# A nanobody against a glutaredoxin-like C5orf63 homolog

The target was the glutaredoxin-like protein C5orf63 homolog from Nematocera.

Target sequence: MRRVFPWSCRRHSHRGKPTVTLFSTEACTLCHDVVQELQPFQERIELEVVDIGRKENVRFLRLYRYDIPVIFLNGEFISEHRLNLQLFRRKLEEFELYE

Starting nanobody, numbered sequentially along its chain: EVQLVESGGGLVQAGGSLRLSCAASGRTSGIEAMGWFRQAPGKERTFVARISWSDGSTYYADSVKGRFTISRDNAKNTVYLQMNSLKPEDTAIYYCAAFVREGPNDFYIYWGQGTQVTVSS

Predicted structure:
Amino acid sequence: MRRVFPWSCRRHSHRGKPTVTLFSTEACTLCHDVVQELQPFQERIELEVVDIGRKENVRFLRLYRYDIPVIFLNGEFISEHRLNLQLFRRKLEEFELYE
Amino acid sequence: EVQLVESGGGLVQAGGSLRLSCAASGRTSGIEAMGWFRQAPGKERTFVARISWSDGSTYYADSVKGRFTISRDNAKNTVYLQMNSLKPEDTAIYYCAAFVREGPNDFYIYWGQGTQVTVSS
Repeated sequence: MRRVFPWSCRRHSHRGKPTVTLFSTEACTLCHDVVQELQPFQERIELEVVDIGRKENVRFLRLYRYDIPVIFLNGEFISEHRLNLQLFRRKLEEFELYE
Repeated sequence: EVQLVESGGGLVQAGGSLRLSCAASGRTSGIEAMGWFRQAPGKERTFVARISWSDGSTYYADSVKGRFTISRDNAKNTVYLQMNSLKPEDTAIYYCAAFVREGPNDFYIYWGQGTQVTVSS
């Protein structure tokens, strides 16, 4: 896997909704498109938008600035530049059946 | 290869009940969980319920908690979805799914053909 989720904490095996992490900036048109594509899933996920342009998130600029939007599901890399919707659905369904 | 066959769908009045069944056949020894998803016209297929093969634990989507119950037959690779207090919003094609381990790192989801549930007001 080319992308590694940057959180130091492990994702938990709790029976909640999975967390989708979107690395973005305010000016990112492609990132806005991903947010819209994720709207049909809002009842099945918890969306966490990380604005890498913010001062507190500067550590992510080095990792992702040229690749945003970067999307993870529960710490697993899904895609960059655009949402890979087919892979996203599959991974979401896997979580819902097994986790 | 695992084959899944759903049955039990139909037309029912709001407030009514239906029981769906799903029988798994083929290479079923690797089944780790089975469950139900549903898809209303023009919508994404969404999770309904699942049951773990290892410990029998269940999990439900918030929209069906308290109304739907998933269970399995003790001696068969068959799961059931008891649907009570049905609402028009429950109208959908219901799909059975099985999460199957076919090797150390080889996992697959198998899907049934779907069974229509229609809840009239």

All structures and effects on binding described here came from computation rather than experiment.

## CDR2 and the end of the target chain

Round 1 tested R50E in the binder's CDR2. R50 rested against target L97 and hydrogen-bonded to the backbone of target E99, while lying near the like charge of target R15. The variant was predicted to bind much more weakly than the starting design, which remained the running best. It could not be placed reliably on the target. Any relief of repulsion was probably outweighed by the lost hydrogen bond and by bringing an acid near the target's acidic chain end.

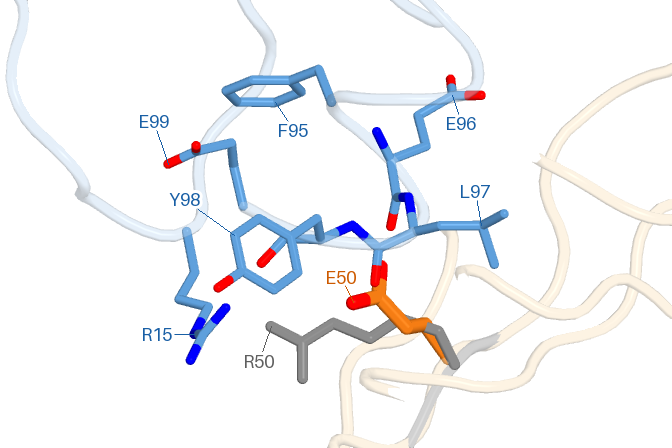
R50E laid onto the earlier pose, with the old side chain gray, the new one orange and target residues, including R15, L97 and E99, blue. Only one of the repeated predictions is pictured each time, with dashes for its possible hydrogen bonds; the discussion ignores those that don't recur across predictions.

Round 2 combined R50F+F99L, replacing the same arginine and a CDR3 phenylalanine that touched target L97 and Y98. The result was a large predicted loss. No dependable model of the complex emerged. A phenyl ring cannot supply arginine's hydrogen bond, a plausible cause, although this round alone could not separate the mutations.

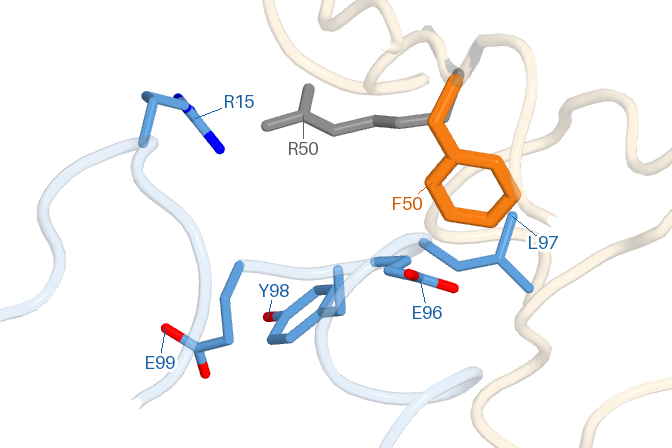
R50F overlaid on the earlier pose near target R15, L97 and E99.

In round 3, Y59T shortened a CDR2 residue that only grazed target R15 and G16. The mutation was predicted to be harmless but brought no gain, and it was not kept. T59 made no lasting contact, suggesting that the tyrosine ring had contributed little at this edge of the site.

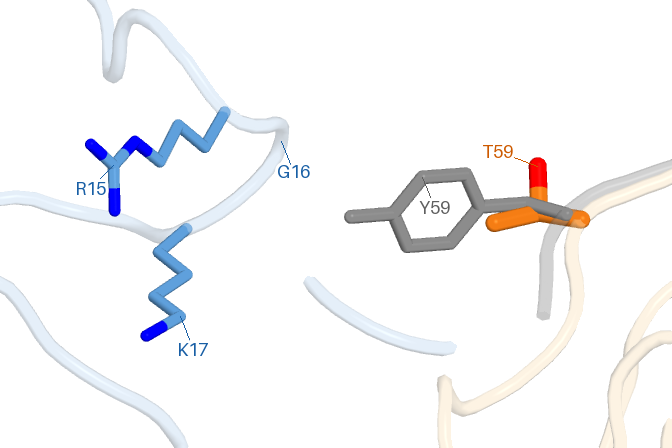
Y59T beside target R15, G16 and K17.

## The loops around target L97 and Y98

Round 4 introduced A33S+S52K. In CDR1, A33 had lightly brushed target L97, while S52 in CDR2 had no consistent partner. The pair was predicted to bind more tightly and became the running best. S33 hydrogen-bonded to the backbone of target L97, and K52 bonded to the backbone of target Y98 while lying against that residue. The close approach of binder R50 to target R15 also disappeared. Backbone carbonyls at the end of a helix often lack partners, so added donors probably suited this spot, though neither mutation could be credited alone.

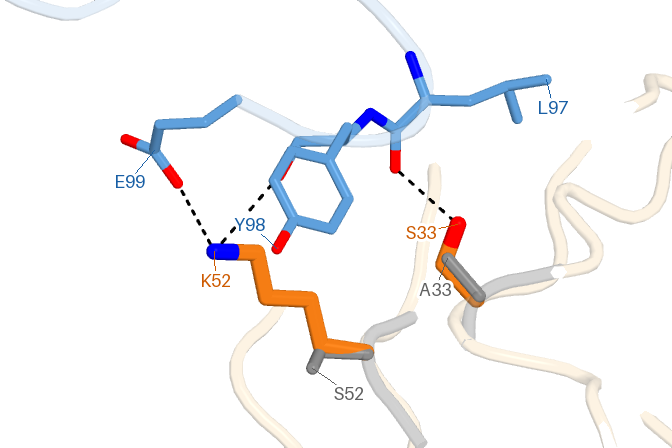
A33S+S52K with target L97, Y98 and E99.

K52V+I109K followed in round 5. It replaced the lysine bonded to target Y98 and a CDR3 isoleucine lying across target E93, E94 and L97. The pair was expected to hurt badly and was dropped. The variant had no trustworthy binding position. Valine cannot form a side-chain hydrogen bond, and lysine at 109 may have covered target L97 poorly despite the glutamates nearby; either could have been responsible.

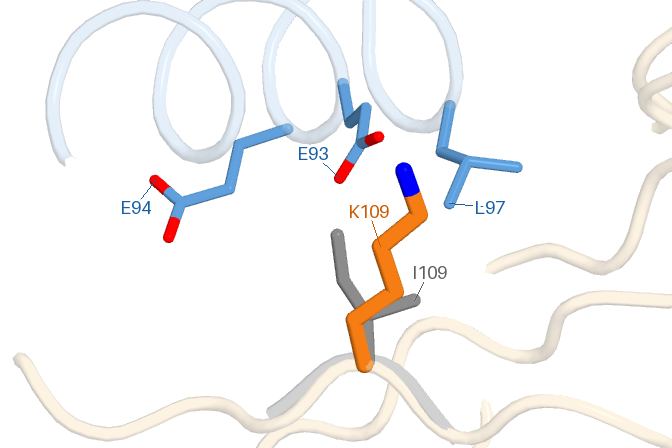
I109K superimposed on the earlier pose beside target E93, E94 and L97.

Round 6 tried F99L alone, at a point when binder F99 touched target E94, L97 and Y98. The modelled interface improved, and the mutation joined the running best. L99 kept the contacts with target L97 and Y98 but no longer reached E94. Leucine may have fitted the hydrophobic patch without crowding the neighbouring acid. This also pointed to R50F as the likelier liability in round 2, although the background had since changed.

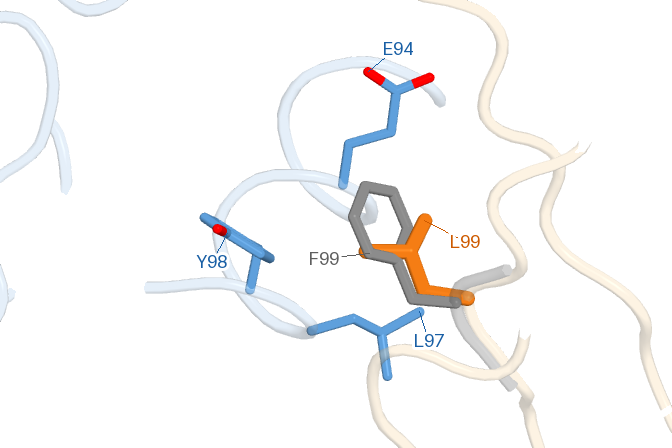
F99L facing target E94, L97 and Y98.

Round 7 made R50L+L99I. Both old residues contacted target L97; R50 also held the backbone of target E99, and L99 touched target Y98. A large loss was predicted, and the running best stood. With no reliable pose, the cause was uncertain. Leucine at 50 removed a hydrogen-bond donor, and isoleucine's branch close to the backbone might have fitted poorly at 99.

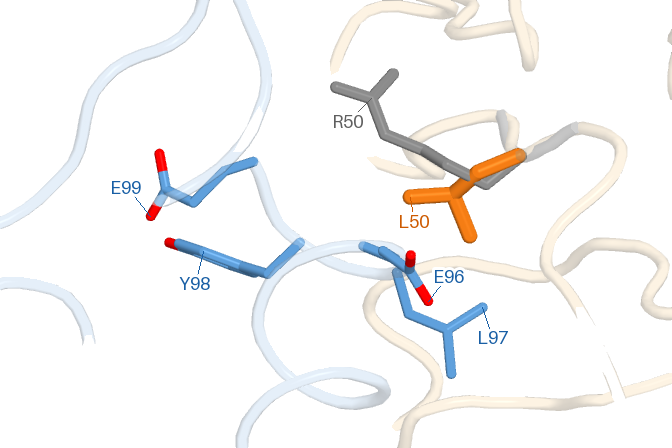
R50L laid onto the earlier pose alongside target E96 through E99.

In round 8, R50H alone replaced the arginine spanning target L97 and E99. It was predicted to be very harmful and was not retained. Its contacts could not be assigned with confidence. Histidine can donate a hydrogen bond, but it is shorter and mostly neutral, so reach, positive charge or both probably mattered.

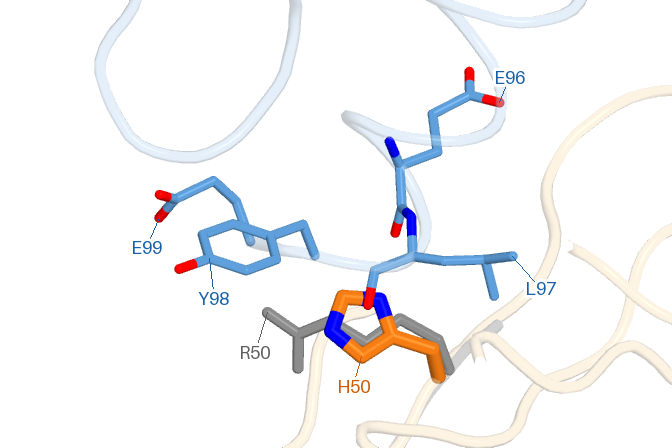
R50H with target E96, L97, Y98 and E99.

Round 9 paired G35T+R50S, again exchanging that arginine and also a CDR1 glycine in marginal contact with target L97. The variant was predicted to bind far more weakly than the running best and was set aside. No convincing arrangement of the complex was found. Serine was probably too short to reach the target backbone, and threonine may have crowded the space beside target L97.

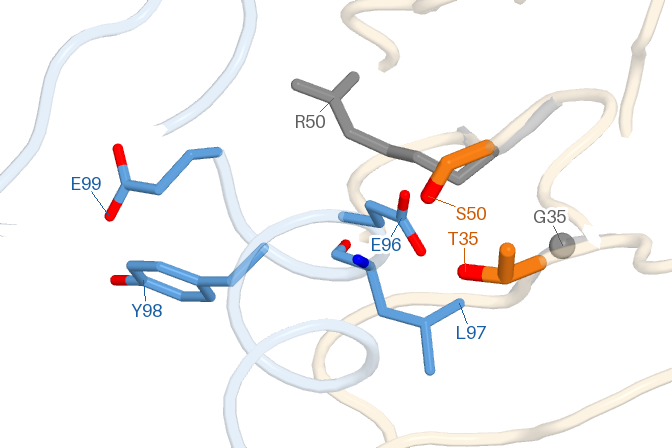
G35T+R50S overlaid on the earlier pose near target E96 through E99.

## Side chains along the target's terminal helix

Round 10 altered CDR3 with L99Y+I109N. L99 had lain against target L97 and Y98, and I109 against target E93, E94 and L97. The modelled interface deteriorated, so neither mutation was kept. Y99 preserved leucine's contacts and added target E94, whereas N109 only skimmed the helix. Elsewhere, binder E32 gained packing and a hydrogen bond with target Y98, binder F37 reached target E96, and binder E44 lost its packing against target R89. Weaker hydrophobic cover at 109 was a plausible cause, as was the return of a bulky ring at 99.

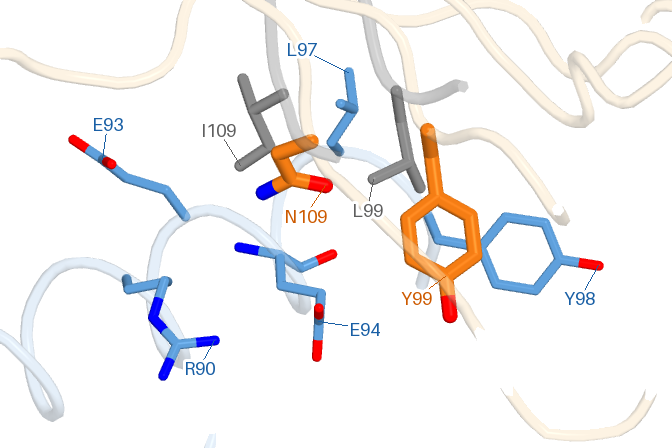
L99Y+I109N along target R90, E93, E94, L97 and Y98.

K52F, in round 11, exchanged the lysine that hydrogen-bonded to the backbone of target Y98. This gave a large predicted loss, and K52 stayed. Both F52 and binder F107 settled against target Y98, but the hydrogen bond was gone. Aromatic contact apparently could not replace lysine's donor group or its charge near the acidic chain end.

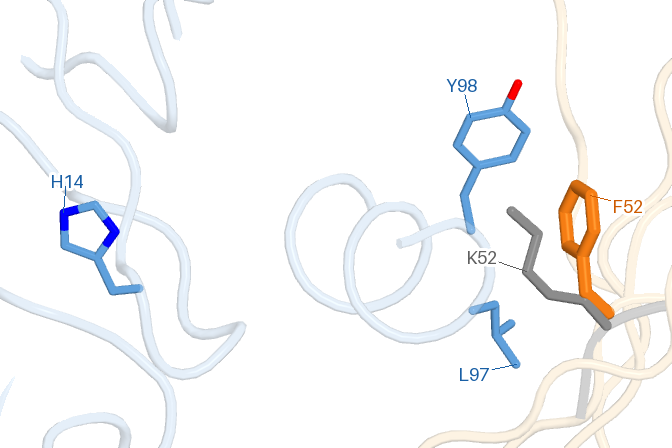
K52F near target H14, L97 and Y98.

Round 12 tested G35R, at the glycine that just reached target L97. The mutation was expected to hurt severely and was discarded. The binder could not be positioned with any certainty. This position probably left little room for a side chain, a reading also compatible with the threonine variant of round 9.

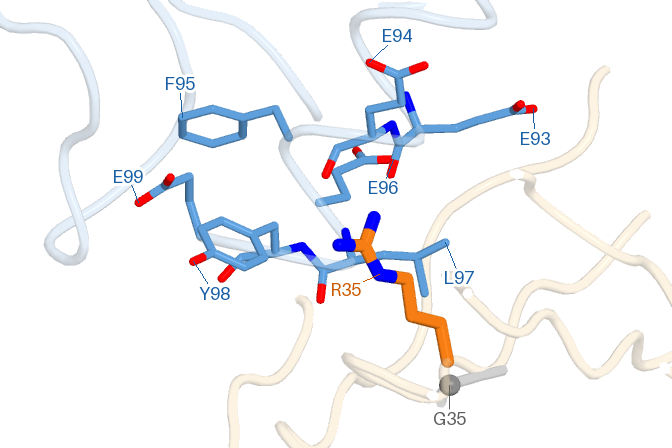
G35R superimposed on the earlier pose against target E93 through E99.

Round 13 brought K52N+L99R, changing the donor to the target's Y98 backbone and the leucine against target L97 and Y98. Much weaker binding was predicted, leaving the running best unchanged. N52 had no stable contact, while R99 still touched both target residues. Binder F37 gained contact with target E96, and R50 bonded to that residue's backbone, but packing was lost between binder E44 and target R89 and between binder I109 and target E93. Asparagine was probably too short, and a charge may have been costly on the hydrophobic patch.

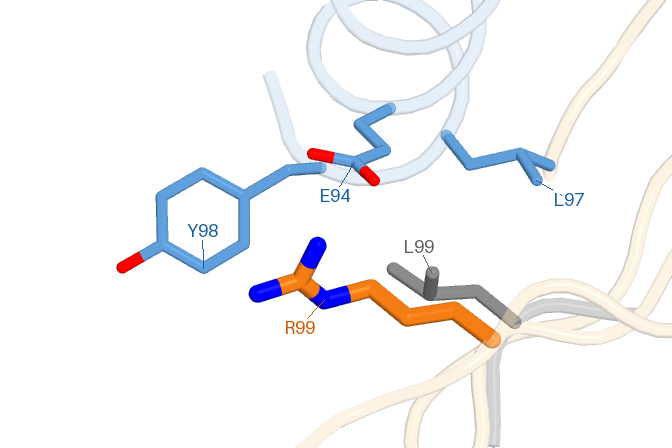
L99R facing target E94, L97 and Y98.

In round 14, R50K substituted another basic residue for the arginine that touched target L97 and bonded to the E99 backbone. It was predicted to be harmful, though less so than the earlier replacements there, and arginine was retained. K50 kept both interactions and added a bond to the backbone of target E96, while binder F107 met target Y98. These contacts did not explain the loss. Arginine's flat, longer-reaching guanidinium group may simply have fitted better.

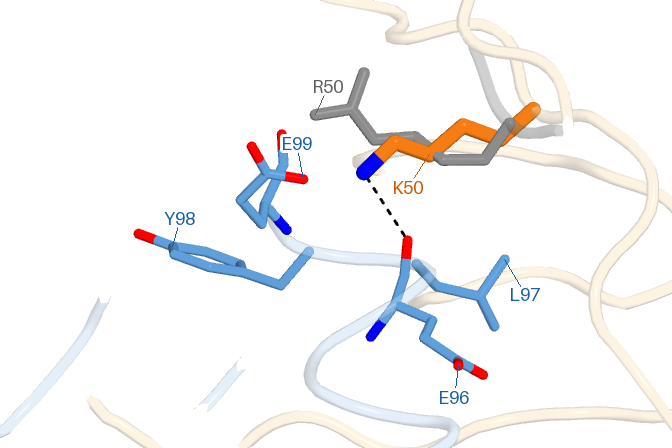
R50K beside target E96, L97, Y98 and E99.

## The rim near target Y98 and E99

Round 15 made E32H+Y108E. In the running best, E32 of CDR1 had only a glancing contact with target Y98, and Y108 of CDR3 had no regular contact with the target. The outcome was a predicted gain, and both mutations were carried forward. H32 and binder F107 now lay against target Y98, while E108 remained without a partner. Surrounding the tyrosine with rings was a likely benefit, but E108 might have acted indirectly by shifting its neighbour F107, so the credit belonged to the pair.

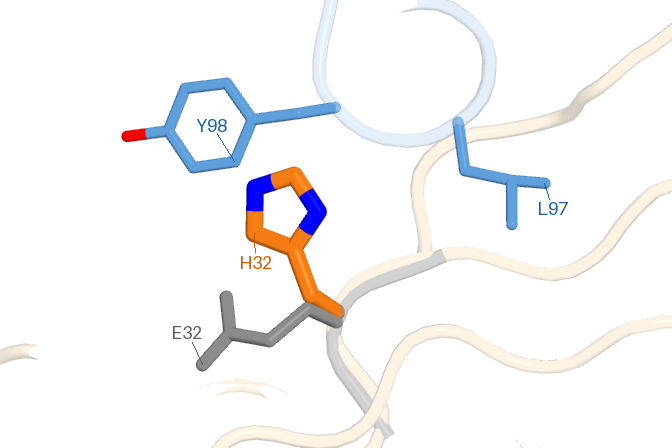
E32H with target L97 and Y98.

Round 16 combined R50F+Y59K. R50 still engaged target L97 and the E99 backbone, and Y59 lay at the fringe of target R15. The variant was predicted to bind more weakly and was not adopted. F50 spread across target E96 through E99 without a hydrogen bond, while K59 bonded to the backbone of target E96 and touched E99. Binder H32 gained a bond to the target's Y98 backbone, but binder E44 and A97 lost their packing against target R89 and L97, respectively. K59 may have partly replaced the missing donor and charge, which would fit a milder loss than in round 2, though the backgrounds differed.

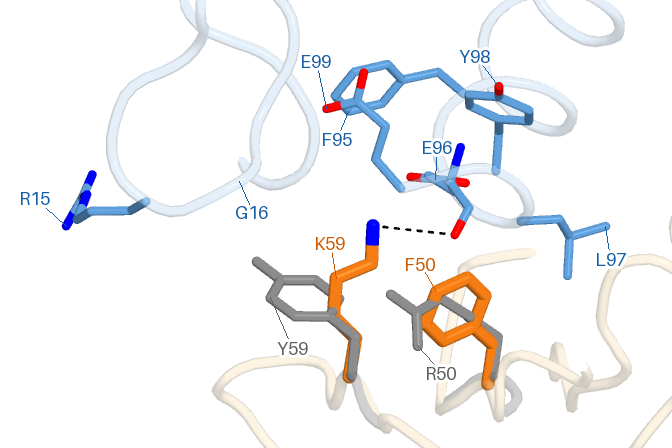
R50F+Y59K among target R15, G16 and F95 through E99.

## The whole interface

The best design overall came from round 15 and carried E32H+A33S+S52K+F99L+Y108E. It was predicted to bind much more tightly than the starting nanobody, and its interface was modelled with moderate confidence.

Final sequence: EVQLVESGGGLVQAGGSLRLSCAASGRTSGIHSMGWFRQAPGKERTFVARIKWSDGSTYYADSVKGRFTISRDNAKNTVYLQMNSLKPEDTAIYYCAALVREGPNDFEIYWGQGTQVTVSS

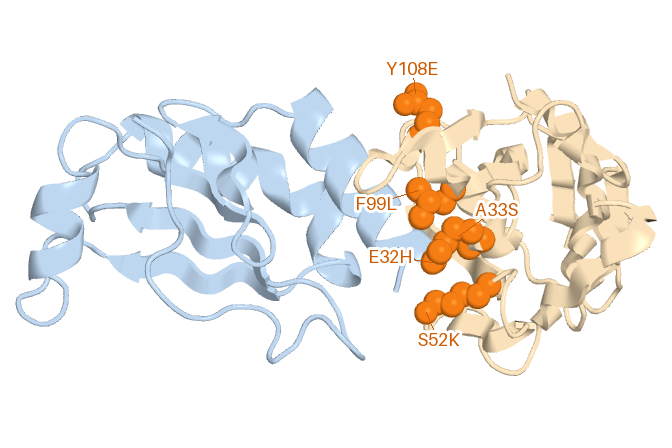
The final complex, with the target pale blue, the binder pale orange and side chains that differ from the start as orange spheres.

The predictions favored a binder that enclosed target L97 and Y98 in largely nonpolar side chains. Binder F37, A97, L99 and I109 gathered around the leucine, and H32, L99 and F107 around the tyrosine. Leucine was preferred to phenylalanine at binder position 99. The framework supplied further contacts that no mutation tested: salt bridges from binder E44 to target R89 and from binder R45 to target E93, with binder T46, F47 and W111 against target R44, E96 and E93, respectively.

The predictions also favored hydrogen-bond donors facing the backbone of the target's last residues. Arginine at binder position 50 outperformed every replacement tried, and serine at 33 with lysine at 52 was predicted to be helpful as a pair. Every variant that replaced K52 gave a large predicted loss, although its bond was not among the steady contacts of the final model.

The changes to avoid, on these predictions, were replacing binder R50 or K52 and putting a large side chain at G35. Polar or charged residues at binder positions 99 and 109 also looked unfavorable, with less certainty because they were only tried alongside other mutations.